User: The target is an archaeal protein with a PadR-type transcription regulator N-terminal domain, and the binder is a nanobody. Where do they meet?

Target sequence: MKRGRPVSSQIRQNIIEILYFLGKSYGYDIYKVYMAVFPKITMRSVYYQLRKGVELEELKVERVIKEKGNYSWGSEAEKIYYKLGANAKPSGDKRIREYLEKIGKHGKD

Starting nanobody: QVQLQESGGGLVQAGGSLRLSCAASGTLFSLAVLGWYRQAPGKERELVASINSSGYTVYADSVKGRFTISRDNAKNTVYLQMNSLKPEDTAVYYCAVLVVLLRGGLTVYDYWGQGTQVTVSS

Reply: The site spans the target's helical Y20 and F21, the stretch from L84 to G92, and a helix bearing R97, L100 and E101. The binder's CDR2 gathers around Y20, while its CDR3 lies against that last helix. Residues are numbered sequentially along each chain, without an antibody scheme. All structures and binding changes here come from computer prediction, with nothing measured in the lab.

User: The starting design is the running best. What does Y56->D + L98->E + Y109->R do? Binder Y56 rests on target Y20 and L84 and hydrogen-bonds to the G85 backbone. Binder L98 lies against target R97, and Y109 has no lasting partner.

Reply: Predicted affinity falls, and the mutant has no reliable docked position. Putting charges in place of two packing side chains may cost more than any attraction to R97 returns.

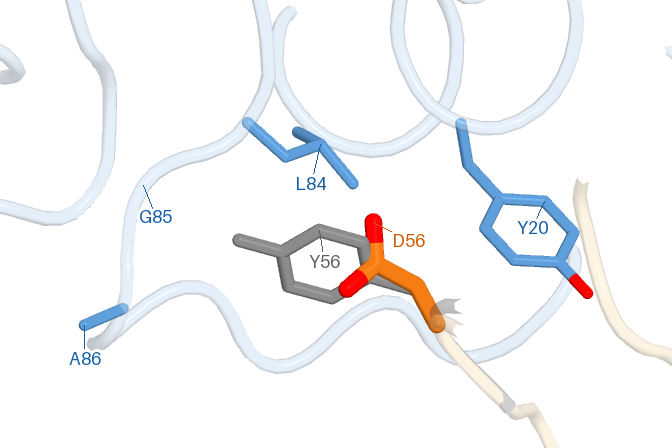
Y56->D overlaid on the earlier pose near target Y20, L84 and G85, with the old side chain gray, the new one orange and target residues blue. Each close-up shows one of several predicted models, with close polar atoms joined by dashes; a bond that most other predictions lack is treated as absent in the text.

User: And L98->M + V99->G + L101->V? Besides the binder's L98 contact with target R97, its V99 grazes target F21 and L100, and its L101 grazes L22.

Reply: This mutant ranks worse, and its placement is uncertain. Glycine might loosen CDR3, but its effect cannot be separated from the others.

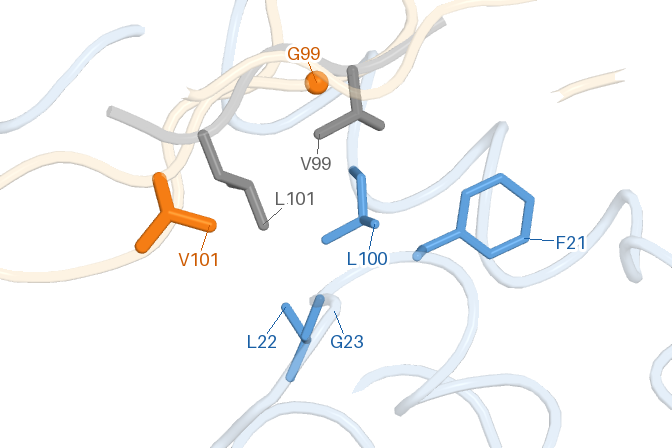
L101->V and V99->G near target F21, L22 and L100.

User: What about V33->D + S50->P + D110->T? Binder V33 sits against target F21, S50 hydrogen-bonds to Y20, and D110 touches E101.

Reply: It comes out behind in the prediction, with no dependable binding mode. Aspartate is a poor partner for an aromatic face, and proline lacks serine's hydrogen-bond donors, so either could contribute.

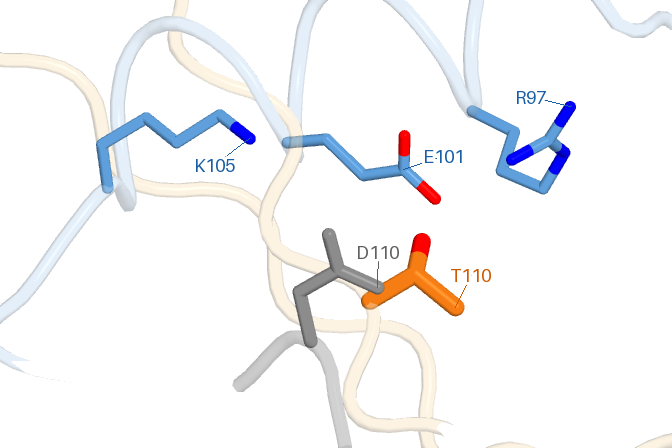
D110->T on the earlier pose, near target R97, E101 and K105.

User: How does N52->F + V99->M + Y111->Q fare? Binder N52 lies against target Y20 and hydrogen-bonds to its backbone. Binder V99 brushes target F21 and L100, and Y111 brushes K108.

Reply: The mutant ranks worse and cannot be placed with confidence. Phenylalanine cannot make asparagine's side-chain hydrogen bond, which is one possible cause.

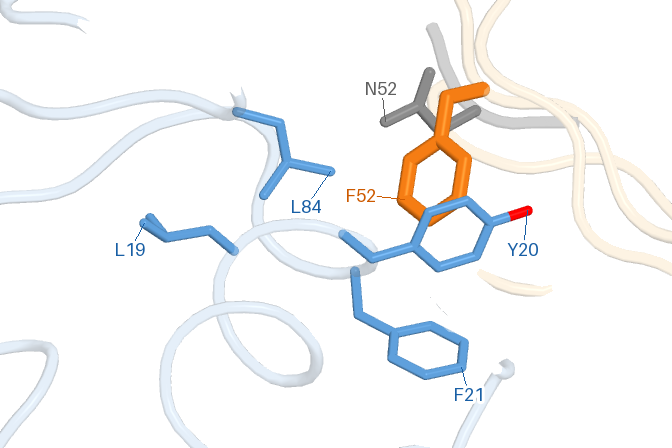
N52->F on the earlier pose, near target L19, Y20 and F21.

User: Take S50->K + L101->R + R103->F. Binder S50 bonds to target Y20, L101 just reaches L22, and R103 has no regular contact.

Reply: Predicted affinity drops, and no clear pose emerges. A long, charged lysine may fit badly where a small hydroxyl meets Y20.

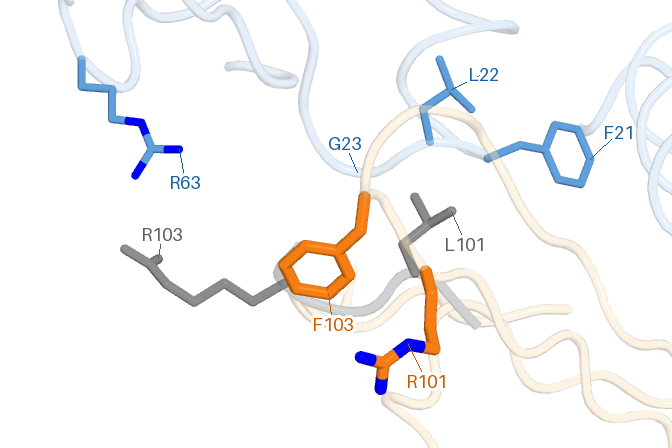
R103->F and L101->R on the earlier pose, near target F21, L22 and G23.

User: What of V58->W + L101->N + Y109->W? Binder V58 nestles against target Y20, S91 and G92, L101 skims L22, and Y109 is largely free.

Reply: This one comes out behind in the prediction, without a trustworthy pose. Tryptophan may be too large for the space valine fills.

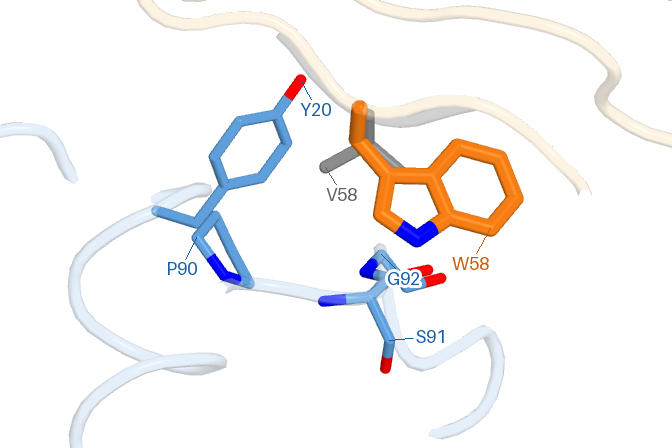
V58->W on the earlier pose, near target Y20, P90, S91 and G92.

User: And S54->M + Y56->W + V100->I? Binder S54 and V100 have no stable partners, while Y56 meets target Y20, L84 and the G85 backbone.

Reply: Predicted affinity rises, and this mutant becomes the running best. The pose shifts, and binder W56 spreads over target Y20, L84, G85, A86, A88 and P90, although the G85 hydrogen bond goes. Binder M54 reaches target G23, I100 remains unengaged, and Y37 stops packing against R97. Broader coverage of the target loop plausibly helps, but no substitution is tested alone.

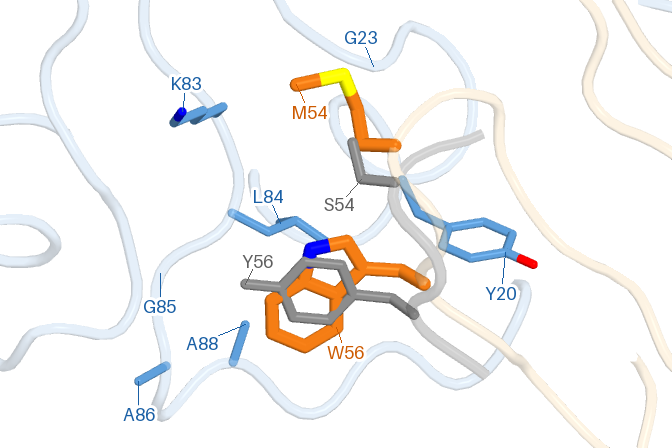
Y56->W and S54->M near target Y20, G23, L84 and A88.

User: From there, what does S53->D + W56->Y + V58->Y do? Binder S53 grazes target G23, W56 covers Y20 and the L84 loop, and V58 touches Y20, P90, S91 and G92.

Reply: It ranks far worse, with no reliable pose. Tyrosine at 56 docks in the starting design, so suspicion falls more on the new charge or on another large ring at 58.

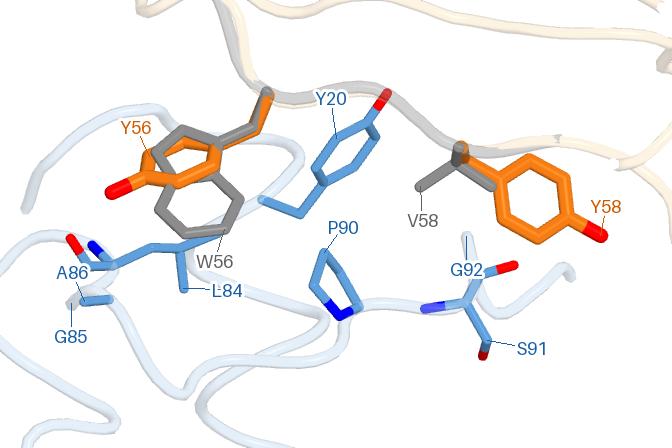
W56->Y and V58->Y on the earlier pose, near target Y20, L84, P90 and S91.

User: How about W56->Y + L98->I + V99->N? Binder W56 has that broad loop contact, L98 leans on target R97, and V99 now leans on target L100.

Reply: Predicted affinity falls. Binder Y56 regains the G85 hydrogen bond but no longer covers target A86, A88 or P90. Binder I98 touches target F21 and R97, and N99 bonds to the F21 backbone while staying against L100. Despite further gains elsewhere, the smaller footprint at 56 may count against this combination.

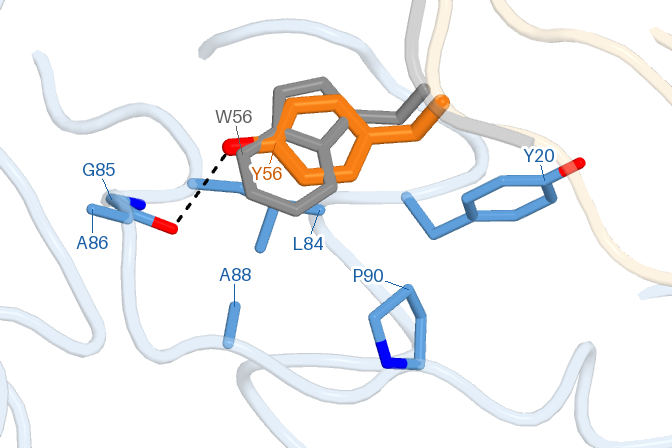
W56->Y near target Y20, L84, G85 and P90.

User: What happens with N52->Y + W56->V + V108->L? Binder N52 bonds to the target Y20 backbone, W56 spans the neighboring loop, and V108 rests on target L100, E101 and G104.

Reply: The mutant comes out far behind in the prediction, and its docking is uncertain. A second aromatic replacement at 52 suggests that this spot suits a compact polar residue, though the other substitutions also alter contacts.

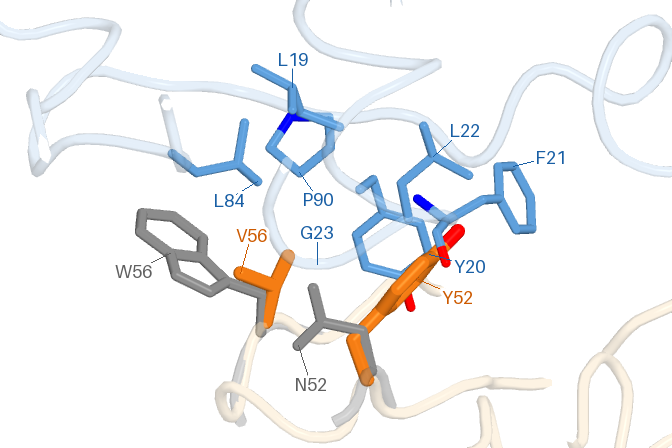
W56->V and N52->Y on the earlier pose, near target Y20, L84 and P90.

User: And T57->S + V99->S + Y111->F? Binder T57 brushes target Y20, V99 lies against target L100, and Y111 has no persistent contact.

Reply: It ranks worse. Binder S99 hydrogen-bonds to the target F21 backbone but leaves L100, while the other positions keep much the same surroundings. As with asparagine at 99, a new hydrogen bond apparently does not guarantee a gain.

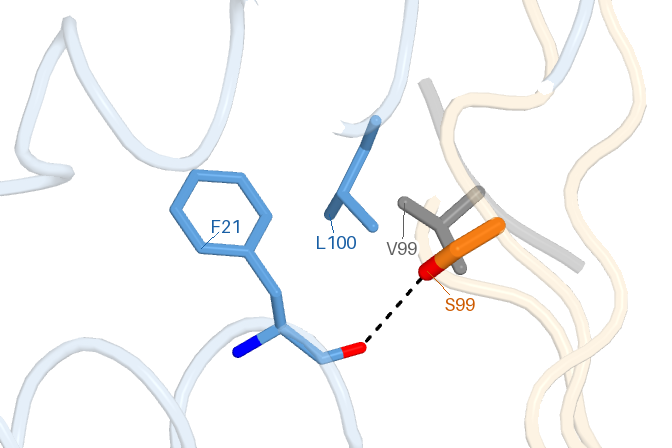
V99->S near target F21 and L100.

User: What about N52->S + S53->T + L106->F? Binder N52 holds the target Y20 backbone, S53 skims G23, and L106 has no settled partner.

Reply: Predicted affinity falls sharply, and no convincing pose remains. Serine may be too short to stand in for asparagine, so being small and polar might not suffice at 52.

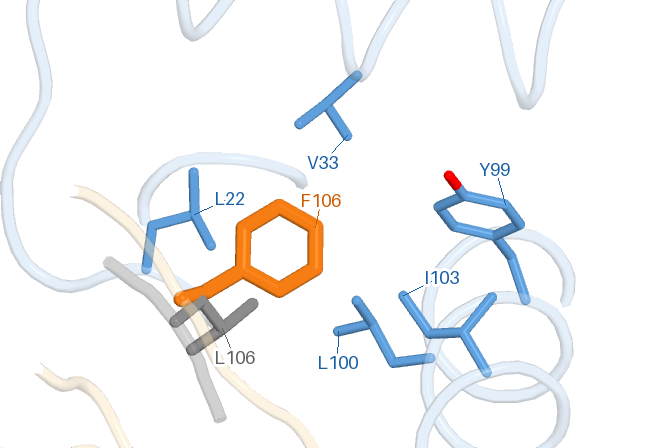
L106->F near target L22, V33, Y99 and I103.

User: How does I51->M + L98->I + L106->R fare? The backbone of binder I51 bonds to target Y20, L98 touches R97, and L106 is mostly unengaged.

Reply: It comes out far ahead in the prediction and becomes the running best. Binder M51 keeps the backbone bond, I98 meets target R97 and L100, and R106 forms a salt bridge with D29. As the pose shifts, binder I100 reaches target L22 and L100 and V108 reaches I103, while V58 leaves G92 and V99 leaves L100. Better nonpolar packing along the helix may explain the gain, though L98->I also appears in a mutant that ranks worse and cannot take sole credit.

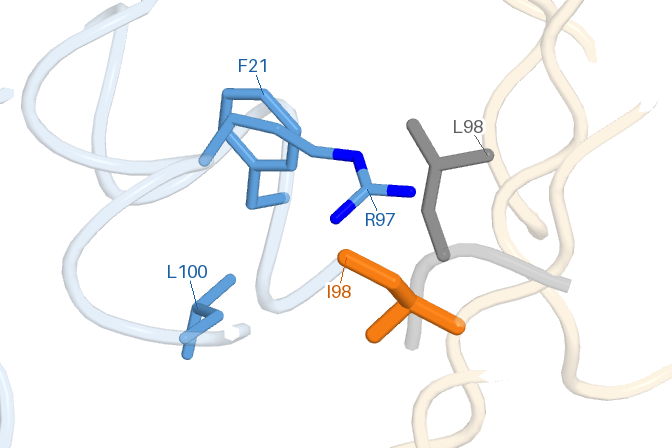
L98->I near target F21, R97 and L100.

User: On that design, what does S53->Y + T107->D + Y109->F do? Binder S53 grazes target G23, and both T107 and Y109 lie against K105.

Reply: The mutant ranks worse. Binder Y53 settles against target G23, D107 makes a salt bridge with K105, and F109 stays against that lysine. These contacts look favorable and do not explain the decline.

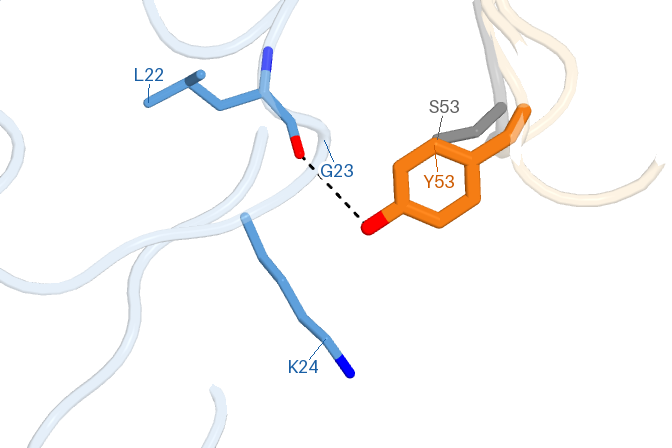
S53->Y near target L22, G23 and K24.

User: And A96->T + L102->E + R106->A? Binder A96 just reaches target R97, L102 brushes K24 and D29, and R106 pairs with D29.

Reply: Predicted affinity is about unchanged, so the running best stays. Binder T96 and E102 make only glancing contacts, and the D29 salt bridge disappears. Binder R45 gains one with target E101, while Y37 loses its hydrogen bond to R97. The D29 pairing therefore seems dispensable, or at least replaceable.

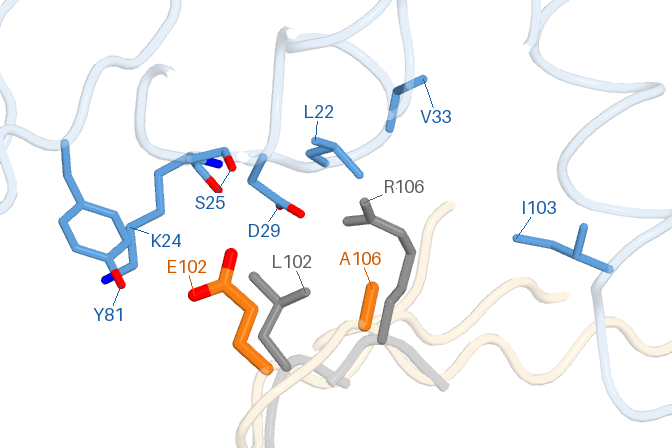
R106->A and L102->E near target K24, D29 and Y81.

User: What of S50->M + I98->Q + D110->E? Binder S50 bonds to target Y20, and I98 rests on target R97 and L100. Binder D110 now forms a salt bridge with target R97, sits near the like-charged E101, and makes backbone hydrogen bonds with K105 and H106.

Reply: Predicted affinity drops steeply. Binder M50 packs against target Y20, F21 and R97 but lacks serine's side-chain hydrogen bond, and M51 loses its Y20 bond too. Binder Q98 touches only target L100, and E110 loses the R97 salt bridge while staying near E101. Disturbing the polar links at both Y20 and R97 probably outweighs the added packing.

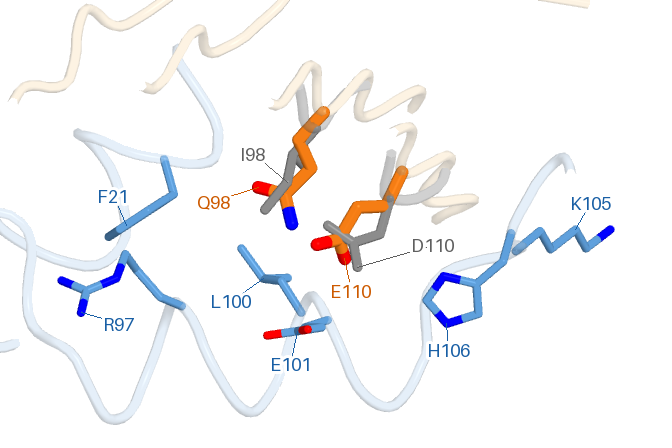
D110->E and I98->Q near target R97, L100, E101 and K105.

User: How about S53->Q + W56->S + A96->Q? Binder S53 and A96 skim target G23 and R97 respectively, while W56 covers Y20 and the L84 loop.

Reply: It comes out roughly level in the prediction and is not carried forward. Binder S56 touches only target Y20, I98 loses its packing, and D110 loses its salt bridge. However, binder Q53 hydrogen-bonds to the backbones of target F21 and L22, and Q96 bonds to E101. Those bonds may compensate, so tryptophan at 56 is not indispensable.

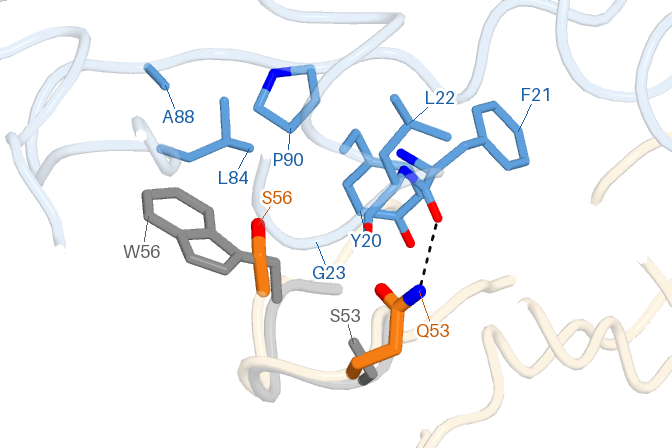
W56->S and S53->Q near target Y20, F21, L22 and L84.

User: And V108->A + D110->E + Y111->S? Binder V108 lies on target L100, I103 and G104, with a backbone bond to K105. Binder D110 links to target R97, K105 and H106, and Y111 touches G107.

Reply: This mutant ranks worse. Binder A108 keeps only target L100 and I103, and S111 lets go of G107. Binder E110 retains the R97 salt bridge, but the backbone bonds from 108 and 110 vanish, suggesting a looser hold on the target's tail.

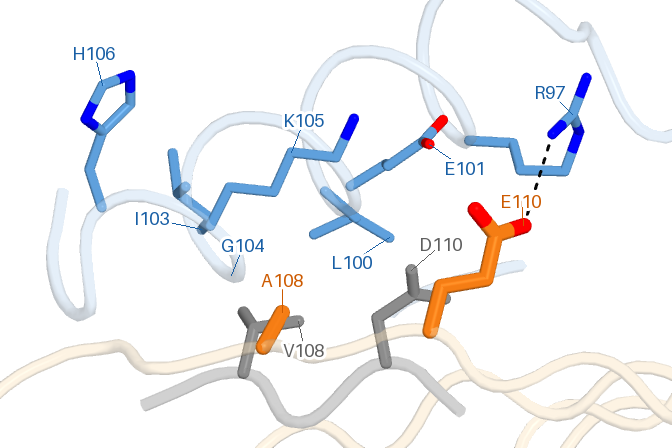
D110->E and V108->A near target R97, L100, G104 and K105.

User: What does N52->A + I98->Y + T107->N do? Binder N52 bonds to the target Y20 backbone, I98 meets target R97 and L100, and T107 leans on K105.

Reply: It comes out far behind in the prediction. Binder A52 still touches target Y20, but both it and M51 lose their hydrogen bonds there. Binder Y98 trades target L100 for a hydrogen bond to E101, N107 hardly reaches K105, and D110 loses its R97 salt bridge. Weakening both main contact regions is the likely cost, despite some new links elsewhere.

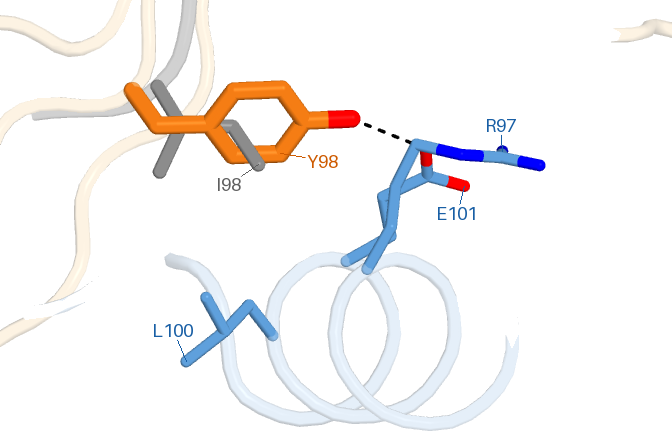
I98->Y near target R97, L100 and E101.

User: Which design is best overall, and what does this target want from a binder?

Reply: The best carries S54->M + Y56->W + V100->I and I51->M + L98->I + L106->R. It ranks far better than the start, with a confidently predicted interface.

Final nanobody: QVQLQESGGGLVQAGGSLRLSCAASGTLFSLAVLGWYRQAPGKERELVASMNSMGWTVYADSVKGRFTISRDNAKNTVYLQMNSLKPEDTAVYYCAVIVILLRGGRTVYDYWGQGTQVTVSS

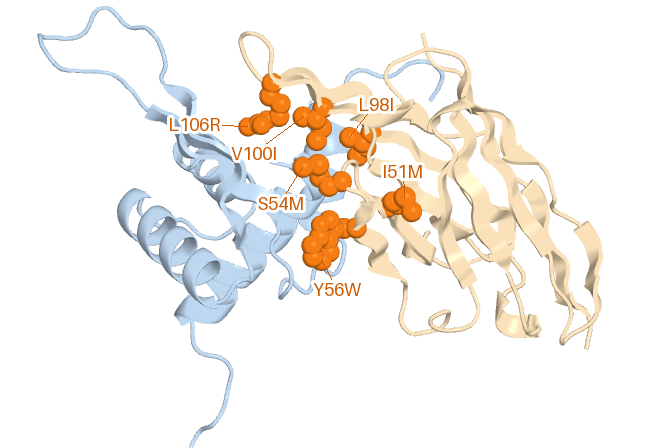
The whole final complex, with the target pale blue, the binder pale orange and side chains that differ from the start as orange spheres.

Around target Y20, the predictions favor precise hydrogen bonding from binder S50, N52 and the backbone at 51, with compact valines at 33 against F21 and at 58 against Y20 and P90. Tryptophan at binder 56 suits the target's L84 to P90 stretch, although serine is tolerated alongside new hydrogen bonds elsewhere.

Along the target's last helix, the predictions favor branched nonpolar side chains at binder 98, 100 and 108, gathered around target L100. Aspartate at binder 110 pairs with target R97, and the CDR3 backbone holds K105 and H106. Binder R106 appears optional.

Every mutant that replaces binder S50, N52 or D110, or puts a large ring at 58, ranks worse, so these are the changes to avoid, along with polar residues at 98 or 99. Because the substitutions always come in groups, these preferences are inferences, and an extra salt bridge or hydrogen bond is no assurance of higher predicted affinity.